# Two Helices on a Flavoprotein: Learning an Interface One Design at a Time

The target is NrdI, the class Ib ribonucleoside-diphosphate reductase assembly flavoprotein, from a member of the Bacillota. It is a small protein that helps assemble the enzyme's active metal site. The binder is an 89-residue minibinder. Every structure and every binding effect described here is computed, not measured: plausible, perhaps, but only a prediction.

Target sequence: MLIVYMSLVGNTRRFVEKLGLPSLEITDHNAFTTVDQPYLMIVPTYEIEVTDIMNDFIETGDNLSYCQGVIGGGNLNFNDLFCFTAKDLAMDYDLPLLHTFEFMGNSHDVEKVKELAKEIEESTSIQRTK

Starting design: MTPEELKEVKRLAEAYRDIISKSIPRILVHNPPDASNEELIESFRDTQAEAMIFLLARVKDSPEMVKLLKKLMEESSKELMEEFKRRLQ

The two are predicted to dock like this:
């Protein structure tokens, strides 16, 4: 399972590194890159002016059709603003919000995302063979 | 700076302090056997930076408000980082 993500300061990148899965970091230099395989999107929480490179990516070519869902990182002390970037992306593109985590994530978050990635790959593989 | 702008800056600076102060125990609870003190300090620094970026966006059109809010948040960050490090010892 490919991980497509962005990270501004480091918490999200540290989480993605713990997954040990193939990954593509999106920056303002590569936002229009295309993918040709299923992926999970992992995003931190910032205002749209910071995270709109992810909107650019998902709208490029067929990238939306390969996205299996969104995972968000945030800080629960922001209350109702917790993970709003991931929630907005999921809502705007009709994608599942699969998981949320705080700060750099913990071992439970890592295991949960690995489990989701495996389940999605197994489900997609069965459907495609039919 | 108007009295309304000053009031908003102070409100945002208080919100910053509250958010980051409450983050200290939450980050420390996420101290699994694998997380070093260095990793926890870096994650707390990143958490401070994330909140600062988010709150500064709310006043981005006023350089005077940005300057004052940044100063107040940096002062709080120094104090709260010292508290965080004390709890790690």
């Amino acid at each position: 399972m490919l991980i497509v993500y962005m990270s501004l300061v480091g918490n999200t990148r540290r989480f993605v590194e713990k997954l040990g899965l193939p990954s593509l970091e999106i920056t303002d230099h590569n936002a229009f890159t295309t993918v040709d395989q299923p992926y999970l999107m992992i995003v931190p929480t910032y205002e749209i002016e910071v995270t709109d490179i992810m909107n650019d990516f998902i709208e490029t070519g067929d990238n939306l059709s390969y996205c299996q869902g969104v995972i968000g990182g945030g800080n629960l002390n922001f209350n109702d603003l917790f993970c709003f970037t991931a929630k907005d992306l999921a809502m705007d593109y009709d994608l599942p919000l699969l998981h949320t985590f705080e700060f750099m994530g913990n071992s439970h978050d890592v295991e949960k995302v690995k489990e989701l990635a495996k389940e999605i790959e197994e489900s997609t593989s069965i459907q495609r063979t039919k | 700076m108007t009295p309304e702008e000053l009031k908003e800056v102070k409100r945002l600076a208080e919100a910053y302090r509250d958010i980051i102060s409450k983050s200290i125990p939450r980050i420390l609870v996420h101290n699994p056997p694998d997380a070093s003190n260095e990793e926890l300090i870096e994650s707390f620094r990143d958490t401070q930076a994330e909140a600062m970026i988010f709150l500064l966006a709310r006043v981005k059109d006023s350089p005077e408000m940005v300057k004052l809010l940044k100063k107040l948040m940096e002062e709080s960050s120094k104090e709260l980082m010292e508290e965080f490090k004390r709890r790690l010892q």

The starting design lays two helices and a nearby loop on the target. In helix 1, I19 rests on target residues N77 and F78, I27 lies against F103, and R26 forms a salt bridge with E102. Helix 2 is more mixed. Its S43, D46, T47 and E50 gather around the target's N11, with D46 also pairing with R14, while F54 sits in a greasy patch that includes F78, L81 and F84. At the far end, R58 and K60 form salt bridges with E47 and E49.

Each design below changes the running best, which is the strongest predicted binder so far. Substitutions carry forward only when a design replaces it.

## 1. K22L, E50Y, A51F

Problem: K22, in helix 1, makes only slight contact with the target's N77. In helix 2, E50 lies against V9 and Y46 and hydrogen-bonds to N11, while the small A51 sits on F78. Estimate whether K22L, E50Y and A51F together improve, impair or maintain binding.

Solution: Likely impair, and by a large margin. The starting design remains the running best. The model settles on no reliable placement for this variant, so its new contacts can't be read. One plausible factor is that tyrosine lacks the carboxylate E50 offers to N11, but three changes came together and none can be singled out.

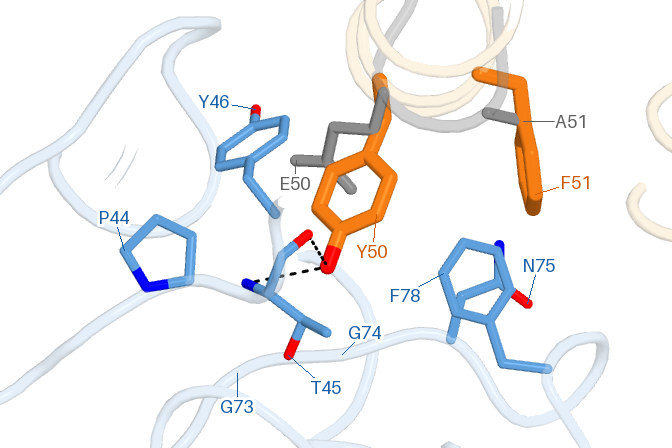
Close-up of E50Y and A51F, with the old side chains in gray, the new ones in orange and target residues including Y46, N75 and F78 in blue. The close-ups each come from a single predicted structure, whose polar contacts are dashed; a bond that most other predictions lack is treated as absent in the text.

## 2. F54M

Problem: F54, in helix 2, fills a greasy patch on the target, touching E47, F78, L81 and F84. Is the F54M variant a stronger binder than the running best?

Solution: Yes, it is predicted to be stronger, and F54M carries forward. M54 keeps F78 and F84, gives up E47 and L81, and picks up Y46. Methionine is greasy like phenylalanine but more flexible, which may let it settle better among these aromatic neighbors.

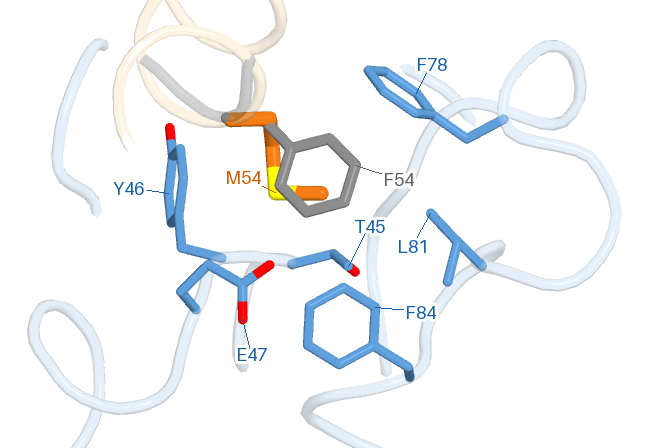
Close-up of F54M beside target residues Y46, E47, F78, L81 and F84.

## 3. P32A

Problem: P32 lies near the end of helix 1 and rests on the target's N106. Could P32A give the binder a tighter hold on the target?

Solution: No, the hold is expected to stay similar, so P32 stays. A32 has no lasting contact with the target, though the neighboring N31 gains a side-chain hydrogen bond to the backbone of G105. The proline's contact with N106 probably contributed little, or the new bond makes up for it.

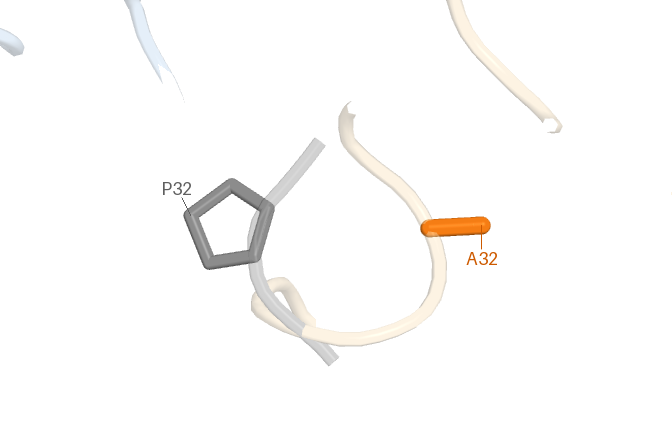
Close-up of P32A, with the earlier binder laid onto the new pose and no target residue close enough to be drawn.

## 4. K22G, H30Q, A57S

Problem: All three residues sit at the margins of the contact: K22 near N77, H30 near E102 and N106, and A57, in helix 2, near E47. Estimate whether K22G, H30Q and A57S together improve, impair or maintain binding.

Solution: Likely maintain, so none of them is kept. G22 and S57 touch the target as lightly as before. Q30 does more, with a side-chain hydrogen bond to the backbone of E102 and a contact with N106. Elsewhere, E42 loses its salt bridge with R14. The gain and the loss may roughly cancel, though the contacts can't prove it.

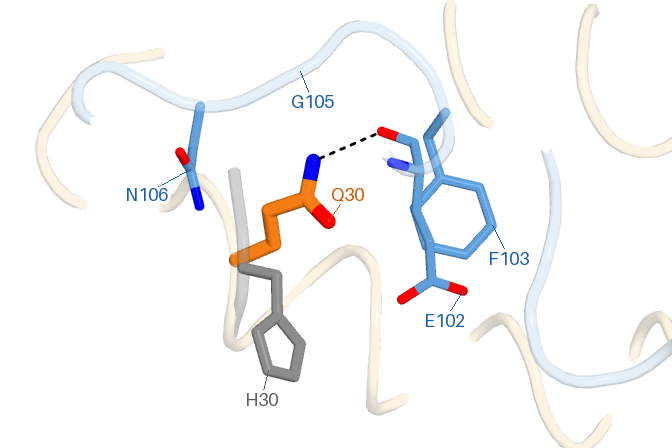
Close-up of H30Q near target residues E102, F103, G105 and N106.

## 5. P32N

Problem: Here P32, which rests on N106, becomes a polar residue. Is the P32N variant a stronger binder than the running best?

Solution: No, it is predicted to be about equivalent, and P32 stays. N32 makes no lasting contact with the target. As with alanine, the lost touch on N106 seems to cost little, which suggests that this position matters less than its neighbors.

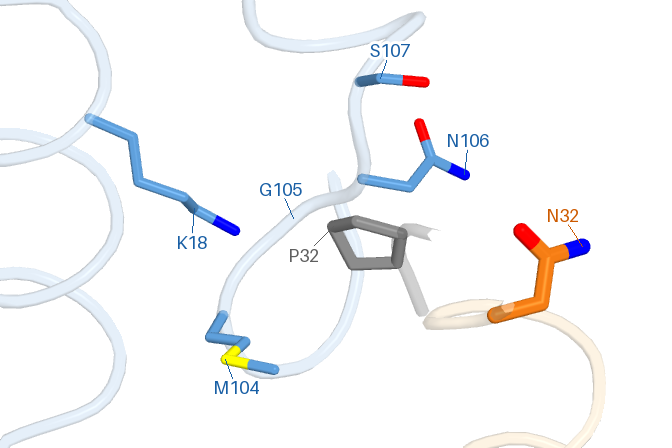
Close-up of P32N, with target residues K18, M104, G105, N106 and S107 drawn.

## 6. H30V, E42I, M54F

Problem: H30 grazes E102 and N106. E42, at the start of helix 2, contacts R14 through both a salt bridge and a backbone hydrogen bond. M54 lies against Y46, F78 and F84. Could H30V, E42I and M54F give the binder a tighter hold on the target?

Solution: No, a looser hold is predicted, and all three are dropped. V30 does gain a contact with F103 and a backbone hydrogen bond to N106. I42 still lies against R14 but can't form a salt bridge, and F54 returns to its original contacts. Elsewhere, I19 loses N77 and D46 loses its bond to the backbone of N11. M54F undoes a change that helped on its own, so it probably explains part of the drop; the shares of the other two are unknown.

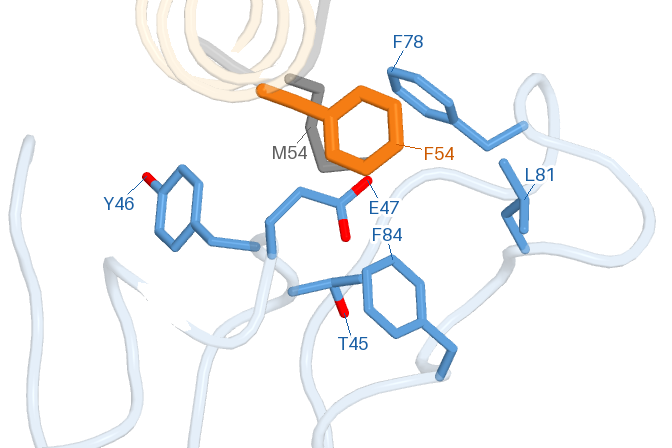
Close-up of M54F among target residues Y46, E47, F78, L81 and F84.

## 7. I27T, S43T, E50W

Problem: I27 presses on F103 from helix 1. In helix 2, S43 hydrogen-bonds to N11 and touches M104, while E50 also bonds to N11 and lies against V9 and Y46. Estimate whether I27T, S43T and E50W together improve, impair or maintain binding.

Solution: Likely impair, and severely. The running best is unchanged. The predicted placement is too uncertain to say what the new residues touch. Tryptophan is much bulkier than glutamate and has no negative charge, so it may be a poor stand-in beside N11, but the contacts can't separate the three effects.

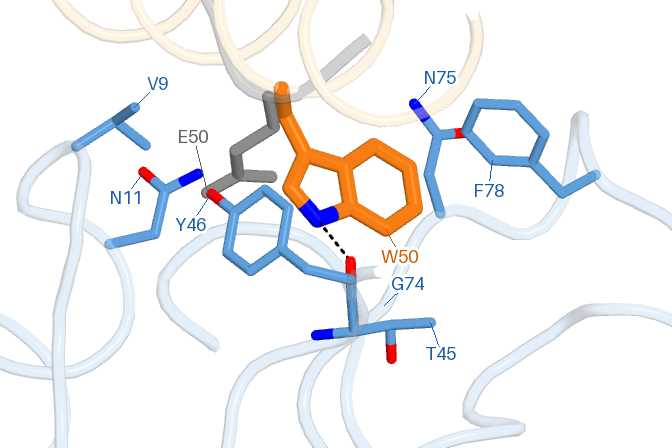
Close-up of E50W near target residues V9, N11, Y46 and F78.

## 8. S43Q

Problem: This design tests S43 alone. The serine hydrogen-bonds to the target's N11 and rests on M104. Is the S43Q variant a stronger binder than the running best?

Solution: No, it is predicted to be far weaker, and S43 stays. Q43 isn't idle: it touches F103 and M104 and hydrogen-bonds to the backbone of M104. But its bond to N11 is gone, and D46 loses its own bond to that residue's backbone. H30 gains a contact with E102. The likely reason is size, since the longer glutamine may not fit where a small serine could meet N11.

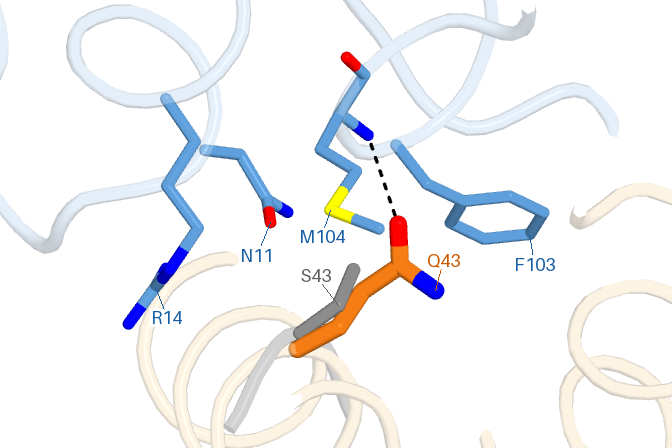
Close-up of S43Q with target residues N11, R14, F103 and M104.

## 9. I19P, I27M, E50S

Problem: I19 lies on N77 and F78, and I27 on F103, both from helix 1. E50 reaches V9, N11 and Y46 from helix 2. Could I19P, I27M and E50S give the binder a tighter hold on the target?

Solution: No, a much looser hold is predicted, and nothing carries forward. P19 and M27 keep the contacts of the residues they replace. S50 hydrogen-bonds to Y46 but loses V9 and N11. N31 gains hydrogen bonds to E102 and N106, and P33 reaches M104, while M54 loses Y46. Proline tends to disrupt a helix, so part of the cost may fall on the binder's own fold, though E50S could matter as well.

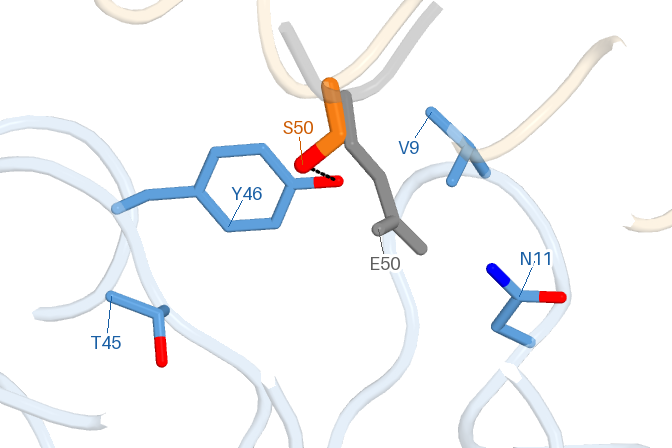
Close-up of E50S with target residues V9, N11, T45 and Y46.

## 10. I27T, N31R, E50K

Problem: I27 covers F103, and N31, near the end of helix 1, brushes M104, G105 and N106. E50 bonds to N11 and touches V9 and Y46. Estimate whether I27T, N31R and E50K together improve, impair or maintain binding.

Solution: Likely impair, again by a large margin, and the running best holds. No dependable pose emerges, so the fate of each contact is unknown. E50K replaces a negative charge with a positive one beside N11, a plausible source of trouble, but the other two substitutions may share the blame.

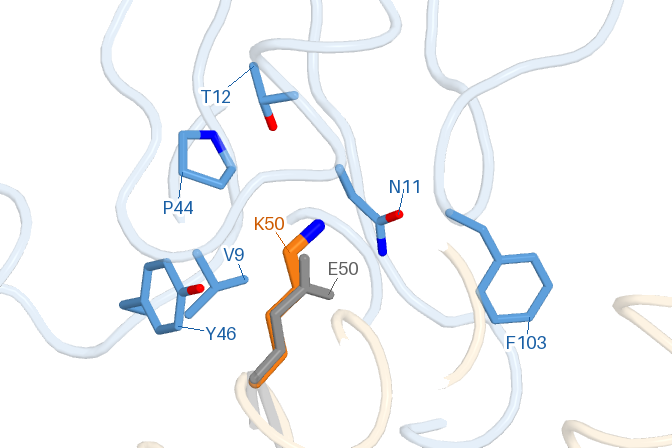
Close-up of E50K, with the variant laid onto the earlier design's pose near target residues V9, N11 and Y46.

## 11. R26P, D46I, M54T

Problem: R26 forms a salt bridge with E102 and lies against F103. D46 pairs with R14, hydrogen-bonds to the backbone of N11, and touches V9 and G10. M54 rests on Y46, F78 and F84. Is the variant with R26P, D46I and M54T a stronger binder than the running best?

Solution: No, it is predicted to be far weaker, and all three original residues stay. The model gives no trustworthy placement to inspect. Neither proline nor isoleucine carries a charge, so the salt bridges to E102 and R14 can't form, which probably hurts. How much M54T adds is unclear.

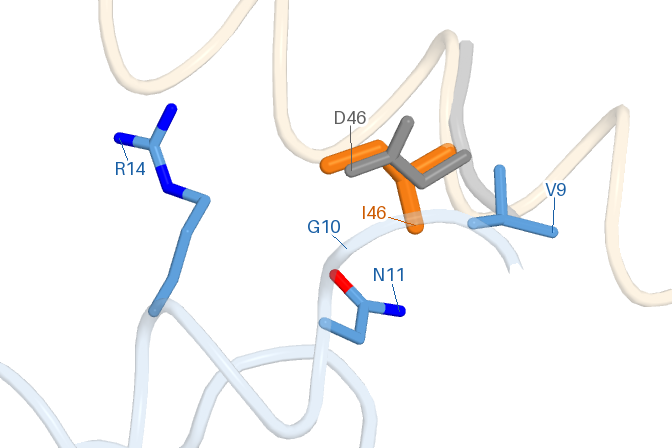
Close-up of D46I with target residues V9, G10, N11 and R14.

## 12. H30V, N31L, P32K

Problem: Three neighbors at the end of helix 1 change together. H30 grazes E102 and N106, N31 brushes M104, G105 and N106, and P32 rests on N106. Could H30V, N31L and P32K give the binder a tighter hold on the target?

Solution: Yes, a tighter hold is predicted, and all three carry forward. L31 now lies firmly against F103, M104, G105 and N106, and V30 makes a backbone hydrogen bond to N106. K32 has no lasting contact. Nearby, D34 gains S107, while S23 loses F103. Leucine's greasy side chain suits F103 and M104 better than polar asparagine, a likely contributor, though the three were not tested apart.

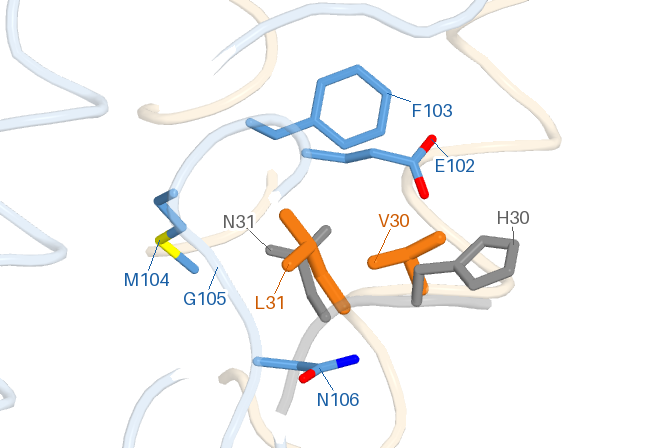
Close-up of N31L and H30V with target residues E102, F103, M104, G105 and N106.

## 13. V30I

Problem: V30 now meets N106 through a backbone hydrogen bond. Isoleucine is slightly larger and just as greasy. Estimate whether V30I improves, impairs or maintains binding.

Solution: Likely maintains, so V30 stays. I30 makes the same backbone bond to N106, and S23 regains its contact with F103. Because the bond comes from the backbone, a similar side chain would be expected to change little.

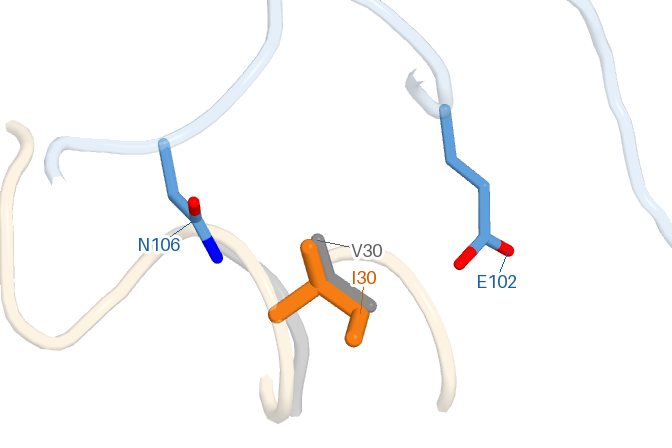
Close-up of V30I with target residues E102 and N106.

## 14. R26H, A35G, I53R

Problem: R26 forms a salt bridge with E102 and lies against F103. A35, in the loop after helix 1, lightly touches M104. I53, in helix 2, rests on L8 and Y46. Is the variant with R26H, A35G and I53R a stronger binder than the running best?

Solution: No, it is predicted to be far weaker, and none is kept. H26 touches L76 and F103 and hydrogen-bonds to E102, but the salt bridge is gone. G35 loses its slight contact, while R53 still reaches L8 and Y46. V30 gains F103 and E39 gains M104, but A49 loses V9 and M54 loses Y46. I53R puts a charge beside greasy L8, a likely penalty, though R26H may also weigh in.

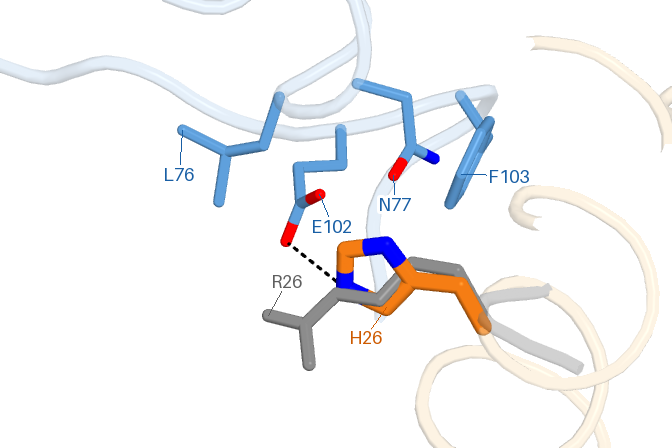
Close-up of R26H with target residues L76, N77, E102 and F103.

## 15. A35S, S43V, D46I

Problem: A35 only grazes M104. S43 bonds to N11 and touches M104, and D46 combines a salt bridge to R14 with a hydrogen bond to the backbone of N11. Could A35S, S43V and D46I give the binder a tighter hold on the target?

Solution: No, a looser hold is predicted, and the running best stands. S35 changes little. V43 keeps M104 but loses N11, and I46 still touches V9, G10 and N11 without either polar link. T47 also loses its bond to N11, and D34 loses S107, while S23 gains F103 and R26 gains a contact with E102. Greasy side chains can fill the space at 43 and 46 but can't replace the polar bonds, which probably explains much of the loss.

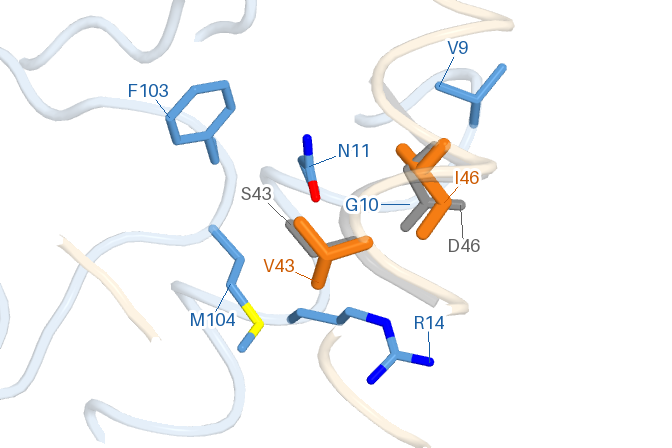
Close-up of D46I and S43V with target residues V9, G10, N11, R14, F103 and M104.

## 16. E42F

Problem: E42, early in helix 2, forms a salt bridge with the target's R14. Phenylalanine offers an aromatic ring and no charge. Estimate whether E42F improves, impairs or maintains binding.

Solution: Likely maintains, so E42 stays. F42 rests against R14 in place of the salt bridge. That contact may offset the lost charge pairing, and D46 still pairs with the same arginine.

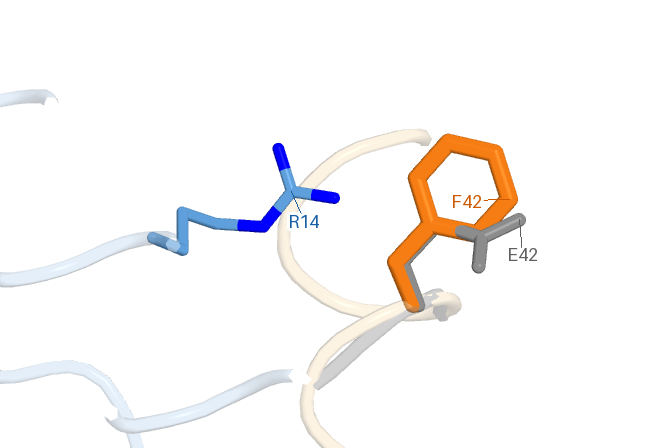
Close-up of E42F with target residue R14.

## 17. V30S, L31T, D46Q

Problem: V30 makes a backbone bond to N106, L31 covers F103, M104, G105 and N106, and D46 holds R14 and N11. Is the variant with V30S, L31T and D46Q a stronger binder than the running best?

Solution: No, it is predicted to be weaker, and all three are dropped. S30 keeps the backbone bond, but T31 only grazes M104, G105 and N106. Q46 hydrogen-bonds to the backbone of V9 and N11 yet has no charge to pair with R14. S23 regains F103. The lost salt bridge and the thinner greasy contact at 31 both fit the result, but their shares can't be separated.

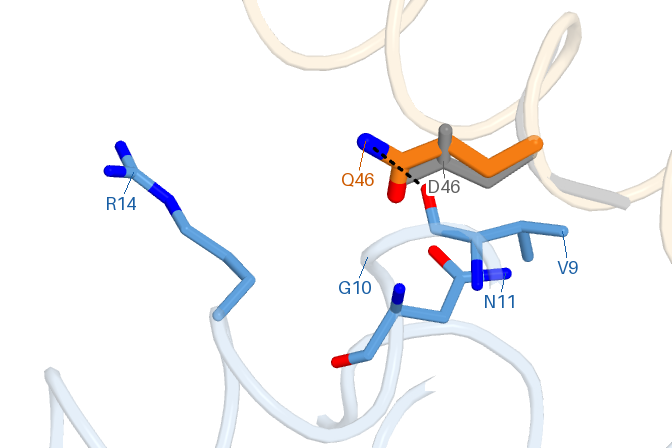
Close-up of D46Q with target residues V9, G10, N11 and R14.

## 18. E42T

Problem: E42 is tested again, this time with a small polar residue in place of its salt bridge to R14. Could E42T give the binder a tighter hold on the target?

Solution: No, the hold is expected to stay similar, and E42 remains. T42 still touches R14, but D46 loses its hydrogen bond to the backbone of N11. The salt bridge at 42 seems to add little, perhaps because D46 already pairs with R14.

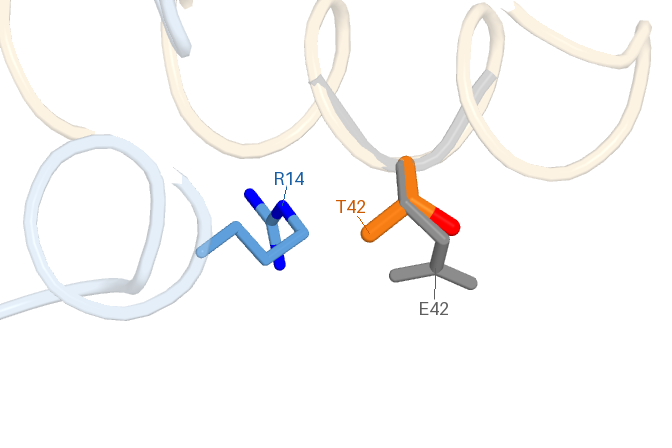
Close-up of E42T with target residue R14.

## The best design

The overall best is the design from section 12, which carries F54M, H30V, N31L and P32K. It is predicted to bind far better than the starting design.

Final design: MTPEELKEVKRLAEAYRDIISKSIPRILVVLKPDASNEELIESFRDTQAEAMIMLLARVKDSPEMVKLLKKLMEESSKELMEEFKRRLQ

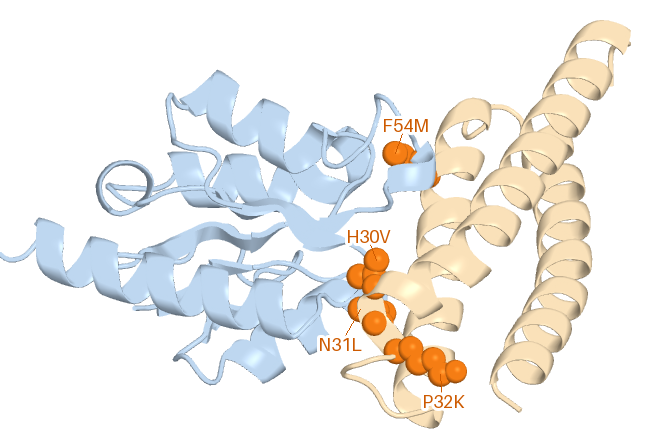
The whole final complex, with the target in pale blue, the binder in pale orange and the side chains that differ from the start shown as orange spheres.

## What this target wants from a binder

The predictions favor a binder that meets both faces of this site, greasy and polar, with the right residue at each. Around F78, F84 and Y46, position 54 favors methionine over phenylalanine. Near F103 and M104, leucine at 31 appears useful, although it arrived with two other changes. I27 covers F103 and I53 covers L8 and Y46; designs that changed them did badly, but always alongside other substitutions.

The polar cluster around N11 and R14 looks least forgiving. Position 43 favors a small serine: glutamine alone was predicted to be very costly, and designs with threonine or valine there also fell. Aspartate at 46 and glutamate at 50 look worth keeping, since every design that replaced either one lost ground, though never as a single change. The same caution applies to R26, whose charge pairs with E102.

Other positions leave room. Position 42 accepts phenylalanine or threonine with little predicted change, 32 tolerates alanine or asparagine, and 30 takes valine or isoleucine equally well. What the predictions advise against is bulk at 43, the loss of charge at 46 or 50, and, more tentatively, proline within helix 1 or a charged residue at 53. A new contact is no guarantee of a better binder: Q43 gained some and still fell far behind.